Our target is TusB, a subunit of a sulfurtransferase complex from Oceanospirillales.

The target sequence: MLHIINKSLTSSDALKRCLALTQPGAALLLIEDAVYNCIPNSPGYELLLQHSEAVSLYALTEDLEARGLERLVADPFQRVDYPGFVTLTEQHSKSLSWG

The starting binder, an 80-residue minibinder: DIEEIEEEYEKEKKKLRKKGIKIVAKYRARKKAAGADGDDDDAAAVRAEIHKAVMAYVRQMDILSEYYEEMLAEARARQQ

Predicted starting complex, target first:
Amino acid sequence: MLHIINKSLTSSDALKRCLALTQPGAALLLIEDAVYNCIPNSPGYELLLQHSEAVSLYALTEDLEARGLERLVADPFQRVDYPGFVTLTEQHSKSLSWG
Amino acid sequence: DIEEIEEEYEKEKKKLRKKGIKIVAKYRARKKAAGADGDDDDAAAVRAEIHKAVMAYVRQMDILSEYYEEMLAEARARQQ
Repeated sequence: MLHIINKSLTSSDALKRCLALTQPGAALLLIEDAVYNCIPNSPGYELLLQHSEAVSLYALTEDLEARGLERLVADPFQRVDYPGFVTLTEQHSKSLSWG
Repeated sequence: DIEEIEEEYEKEKKKLRKKGIKIVAKYRARKKAAGADGDDDDAAAVRAEIHKAVMAYVRQMDILSEYYEEMLAEARARQQ
């Protein structure tokens, strides 16, 4: 299962709703404003870190670059570009969008 | 027939994956052109176009999956 999240924790409950349904082995991809959840000491980062052993965490490189966040992204987040996003969609039989 | 439904699903997935290949090819071509020209005014528009295309691709894959999962569930229930 690929979960795609496009809202920050401070603007939406999308992240919390996603994590309540996430199963081990799922992938979470942060896009648009959700990439702010990748920043250390943010509320979204701490919440995602608690799930990092069960799920794979990704952030879209293009959205990080657009927001000047490339250098602030910390482990365990992996970066994917648009080709990587397409690949993730193909690797998972289903995806869900949260916003 | 479950086998027919599964075969149709794979055919439709393969067609949709060709769109994904085209989106990636377009992204890579545009990225090379932007680096060569240094045209920043168009970079944001190109990024937005690619973003829309990828999101549409994801939605189409989700719709396809949901449709065939419902068909398979109905077919399996009829075999009981």

The site centred on a helical stretch of the target carrying Y82, P83, F85, V86, T89 and E90. On one side lay E32 and E62, and on the other S93 led into a strand running from K94 to S97. The binder addressed this surface with two helices.

A script made changes step by step, each time on the running best. All structures and outcomes here came from a structural model, so they are plausible predictions that no experiment has checked.

## Step 1: E6L

E6L left predicted binding about the same. Neither glutamate nor leucine at this spot in the binder's first helix made steady contact with the target. Some distant contacts to the target's T89, S93 and S95 dropped out at no apparent cost, and the starting design stayed the running best.

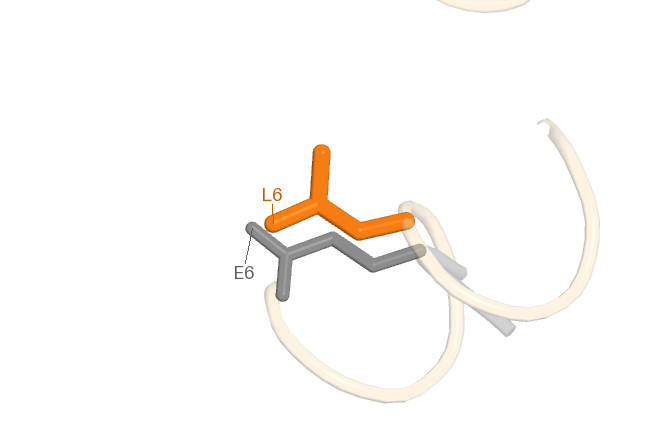
E6L, with no target residue near enough to draw; in these close-ups the old side chain is gray, the new one orange and target residues blue. In every panel, a dashed line is a polar contact in that particular model; some don't hold up in repeat predictions, and the text doesn't count them.

## Step 2: R76Y

R76Y made no real difference in the prediction. Late in the second helix, neither arginine nor tyrosine engaged the target. The same distant contacts lapsed as before, and the change was not kept.

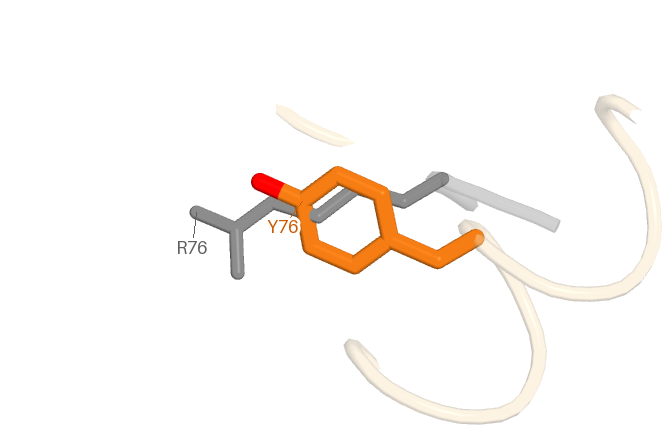
R76Y, with no target residue within drawing distance.

## Step 3: I50L

I50L was predicted to impair binding and was dropped. Both isomers, in the second helix, rested against the target's Y82, but with leucine the binder's nearby V54 lost touch with target V86. Moving the side chain's branch point outward may have disturbed the local fit.

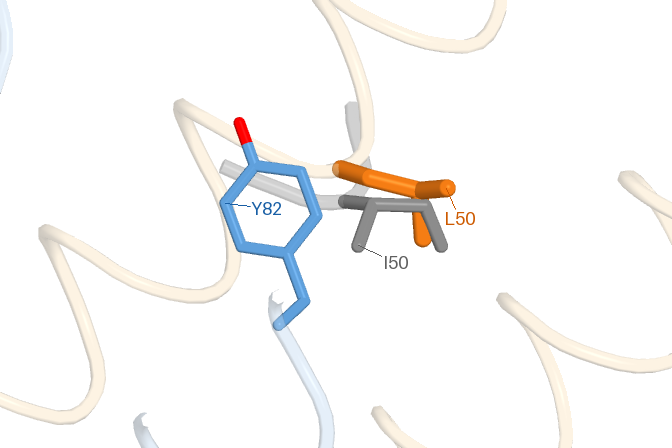
I50L beside the target's Y82.

## Step 4: Y27I

With Y27I, predicted affinity fell sharply, and the model could no longer place the binder reliably. From the first helix, the tyrosine had hydrogen-bonded to the target's E62 while lying against that residue, Y82 and P83. Isoleucine has neither the hydroxyl nor the broad ring, and either loss could have mattered. Tyrosine stayed.

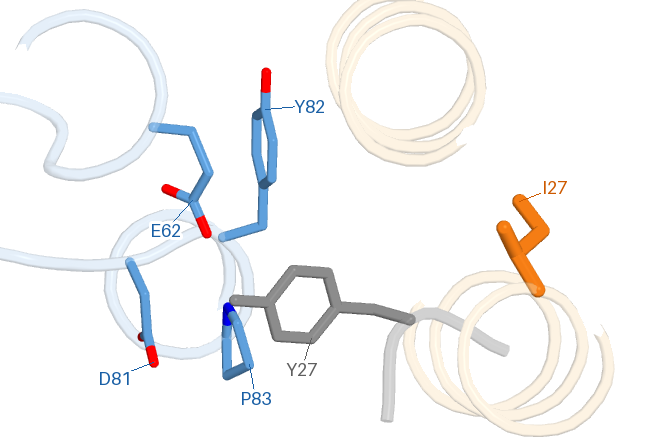
Y27I laid onto the earlier design's pose, with the target's E62, D81, Y82 and P83.

## Step 5: I50V

I50V was predicted to be tolerated, though it did not displace the running best. Valine kept the contact with the target's Y82 despite being smaller. Like isoleucine, and unlike leucine, it branches at the beta carbon, which suggests that shape near the backbone mattered more here than length.

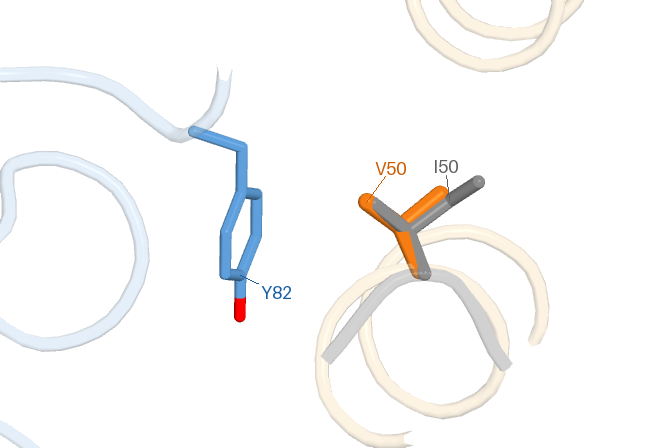
I50V next to the target's Y82.

## Step 6: E69P

E69P came out level in the prediction and was not kept. The second-helix glutamate had formed a salt bridge with the target's K94. Proline gave that up, and the binder's S65 lost its hydrogen bond to the backbone of target S93. Apparently this edge of the interface contributed little, even with a helix-disrupting residue in it.

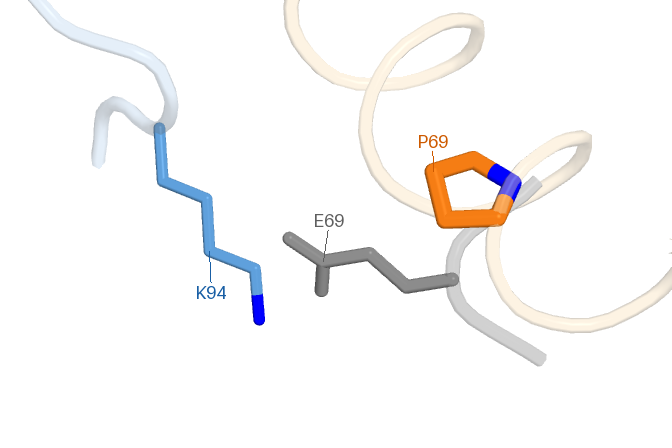
E69P and the target's K94.

## Step 7: V54L

V54L underperformed in silico and was set aside. Valine, midway along the second helix, had nestled among the target's Y82, F85 and V86, whereas leucine reached only Y82. The binder's Y57 gained a hydrogen bond to target T89, but other contacts with V86, T89 and S95 went. The longer side chain probably sat poorly in this hydrophobic patch.

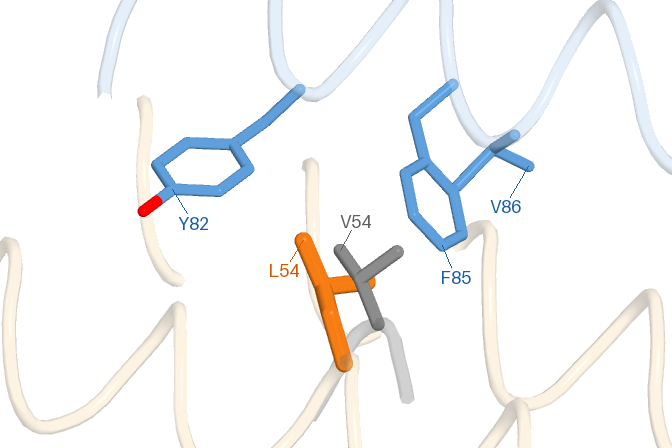
V54L with the target's Y82, F85 and V86.

## Step 8: R17V

Predicted affinity held steady with R17V, so the running best stood. In the first helix, valine leaned on the target's E90 just as arginine had, suggesting that positive charge was dispensable. The binder's Y9 and K13 gained hydrogen bonds to the target backbone at T89, H92 and S93, while the second helix lost some packing, perhaps an even trade.

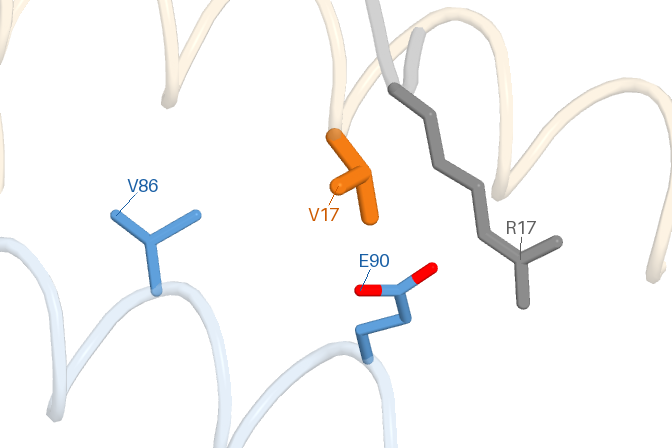
R17V near the target's V86 and E90.

## Step 9: D62E

D62E was predicted to improve binding and became the running best. The binder's aspartate, in the second helix, had hydrogen-bonded to the side chain and backbone of target S95. Glutamate, one carbon longer, bonded instead to the side chain and backbone of S97 and lay against L96. That reach along the strand plausibly explained the gain, although contacts also shifted elsewhere, including a new hydrogen bond from binder Y57 to target T89.

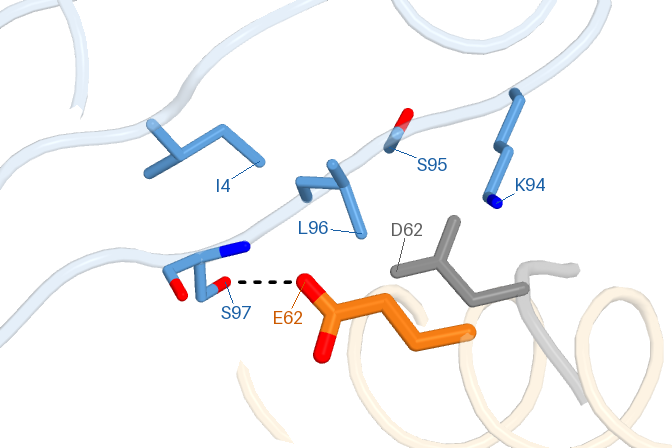
D62E with the target's I4 and K94 through S97.

## Step 10: V54I/E69Q

The pair V54I/E69Q came out behind in the prediction and was discarded. Isoleucine kept valine's contacts with the target's Y82 and F85, while glutamine lost the salt bridge and packing with target K94. That loss was tempting to blame, but proline had given up the same bridge without penalty. Neither change was tested alone, so the cause stayed open.

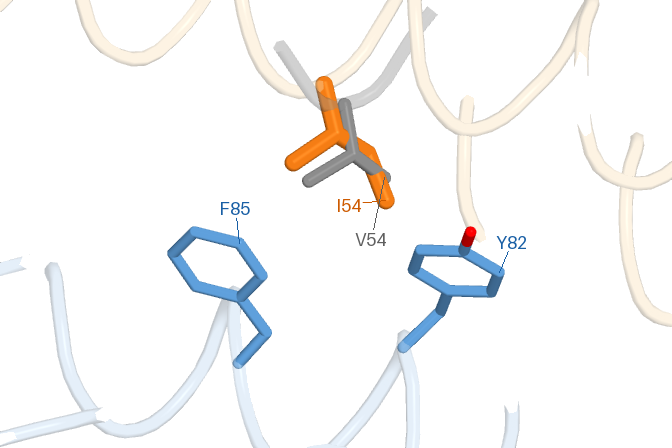
V54I beside the target's Y82 and F85.

## Step 11: A56N

A56N was neutral in silico and was not carried forward. Although it sat between interface residues of the second helix, neither alanine nor asparagine had a lasting contact with the target.

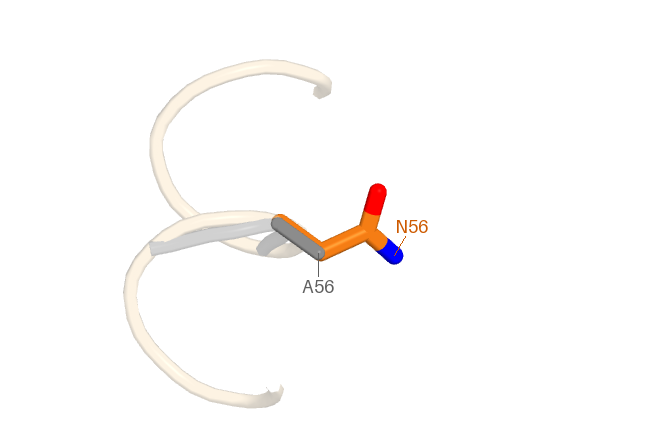
A56N, with no target residue close enough to show.

## Step 12: H51R

H51R was predicted to be damaging, and histidine stayed. This second-helix residue had touched and hydrogen-bonded to the target's E32 and Y82. Arginine held on to Y82 and formed salt bridges with target E32 and D63, while the binder's R47 lost contact with target E62. Those bridges looked attractive, but a long, flexible, charged side chain may have fitted less well than the compact ring.

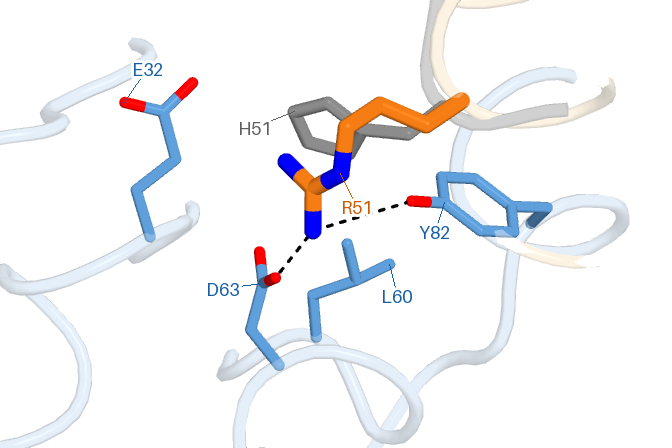
H51R among the target's E32, L60, D63 and Y82.

## Step 13: M55T

M55T left predicted affinity essentially unchanged and was not adopted. From the second helix, methionine had covered the target's I31 and F85, whereas the shorter threonine only grazed I31. The binder's Y57 also let go of target T89. The contacts did not explain why these losses cost so little.

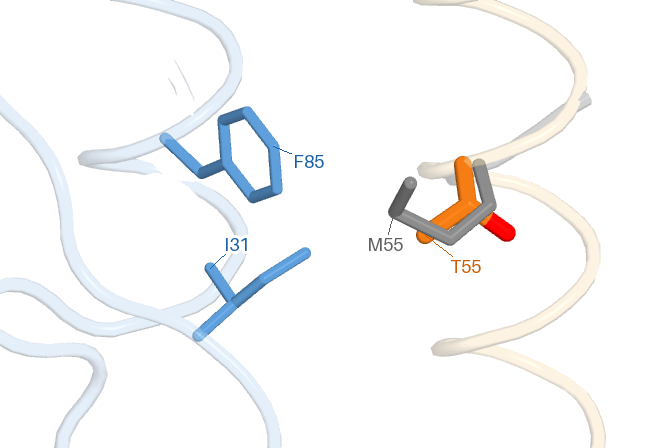
M55T with the target's I31 and F85.

## Step 14: M61W/E62N

M61W/E62N outperformed the running best in silico and took its place. Methionine, in the second helix, had by then no steady target contact. Tryptophan lay across the target's T89 and E90 and hydrogen-bonded to the backbone at T89 and H92. Asparagine left target L96 and S97 for S95, bonding to its backbone.

Meanwhile, the binder's Y57 switched its hydrogen bond from target T89 to E90, and binder V54 regained target V86. A large ring filling unused space was a plausible contributor, but the changes came together, so neither could be credited alone.

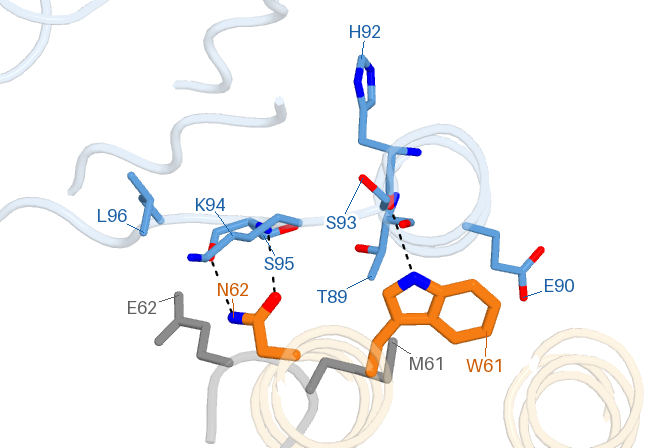
M61W/E62N with the target's T89, E90 and H92 through L96.

## Step 15: E69H

E69H was predicted to be tolerated, with no gain, and was left behind. The glutamate now only brushed the target's S93, and histidine made no stable contact. As with proline, there seemed to be little to lose here.

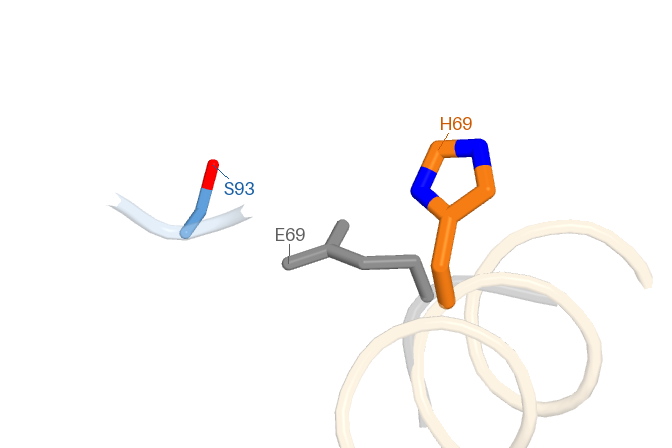
E69H near the target's S93.

## Step 16: V54I/E66D

In the prediction, V54I/E66D tied with the running best, which was retained. Isoleucine matched valine's contacts with the target's Y82, F85 and V86. Further along the second helix, aspartate formed a salt bridge with target K94, which glutamate had merely touched. The binder's W61 gained contact with target S93 but lost its backbone hydrogen bonds, and binder H51 lost its bond to Y82. Isoleucine could thus be accommodated, at least in this company.

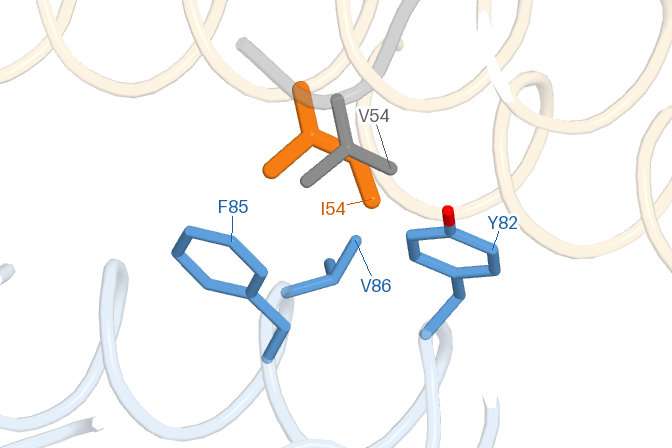
V54I with the target's Y82, F85 and V86.

## Step 17: V54W

V54W was predicted to impair binding severely and was rejected. Valine had fitted against the target's Y82, F85 and V86, but with tryptophan no dependable bound arrangement emerged. Most likely the bulky ring had no room where even leucine had fitted poorly.

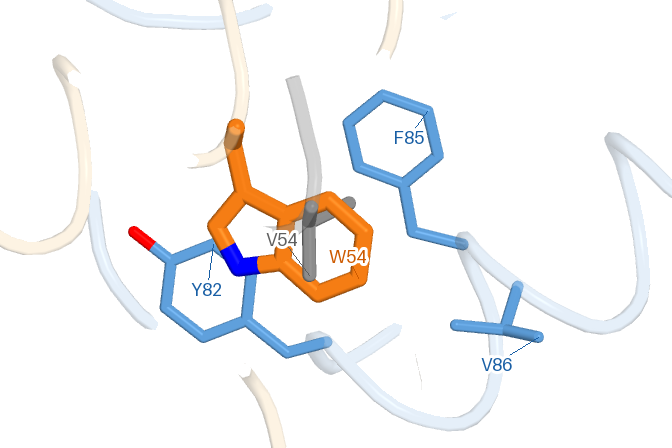
V54W and the target's Y82, F85 and V86.

## Step 18: A43V

A43V came out ahead in the prediction and became the running best. Neither residue at this second-helix position made steady contact with the target, and the only difference noted elsewhere was a lost hydrogen bond between binder H51 and target E32. The contacts did not account for the improvement.

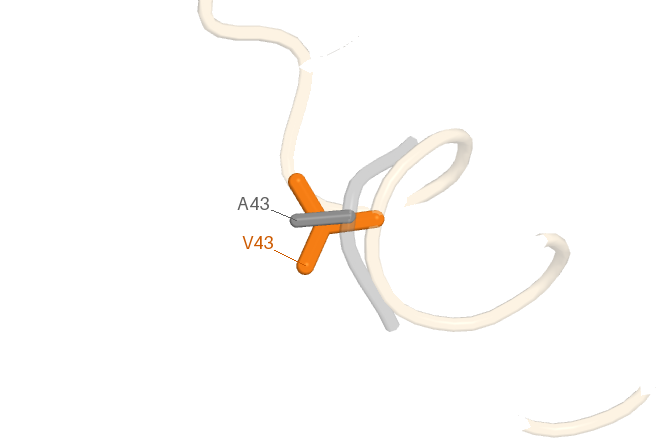
A43V, with no target residue near enough to appear.

## Step 19: R17V/V54W

R17V/V54W fell far behind in the prediction and was not kept. The binder's R17 had rested on target E90, and its V54 on target Y82 and F85, but the variant gave no trustworthy complex. Since R17V alone had been tolerated and V54W alone had been severely damaging in the predictions, tryptophan was the likely cause.

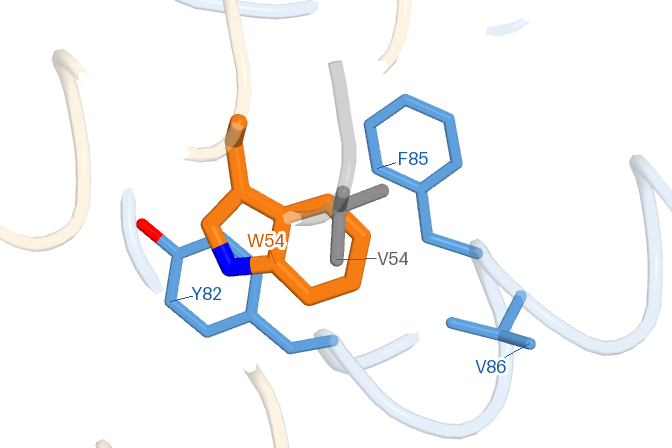
V54W beside the target's Y82, F85 and V86.

## What the target wants

The best design overall was the one from step 18, carrying A43V/M61W/D62N relative to the start. It came out far ahead of the starting design in the prediction, with a confidently modelled interface.

Its sequence: DIEEIEEEYEKEKKKLRKKGIKIVAKYRARKKAAGADGDDDDVAAVRAEIHKAVMAYVRQWNILSEYYEEMLAEARARQQ

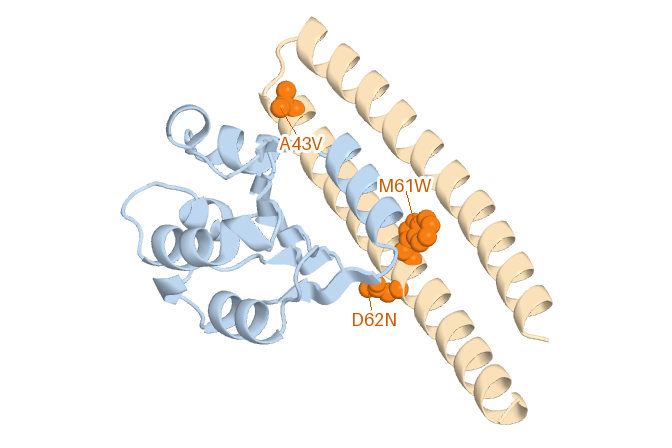
The final complex, with the target pale blue, the binder pale orange and the side chains that differ from the start as orange spheres.

The predictions favored a close fit around the target's Y82, P83, F85 and V86. On the binder, that meant tyrosine at 27, bonding to target E62, with beta-branched isoleucine or valine at 50, histidine at 51 and a small valine at 54. Binder V24, Y57 and V58 extended the packing across to target T89 and E90, though they were never varied.

Further along, the predictions favored tryptophan at binder position 61, over target T89 and E90, paired with asparagine at 62, bonding to the backbone of target S95. Glutamate at 62 had also beaten aspartate, so a polar side chain meeting that strand was a consistent feature. Valine at 43 was preferred for reasons that stayed unclear, while binder positions 17, 55 and 69 tolerated the single changes tried.

The things to avoid, by these predictions, were leucine at binder positions 50 or 54, arginine at 51 despite its salt bridges, and above all isoleucine in place of Y27 or a bulky ring at 54.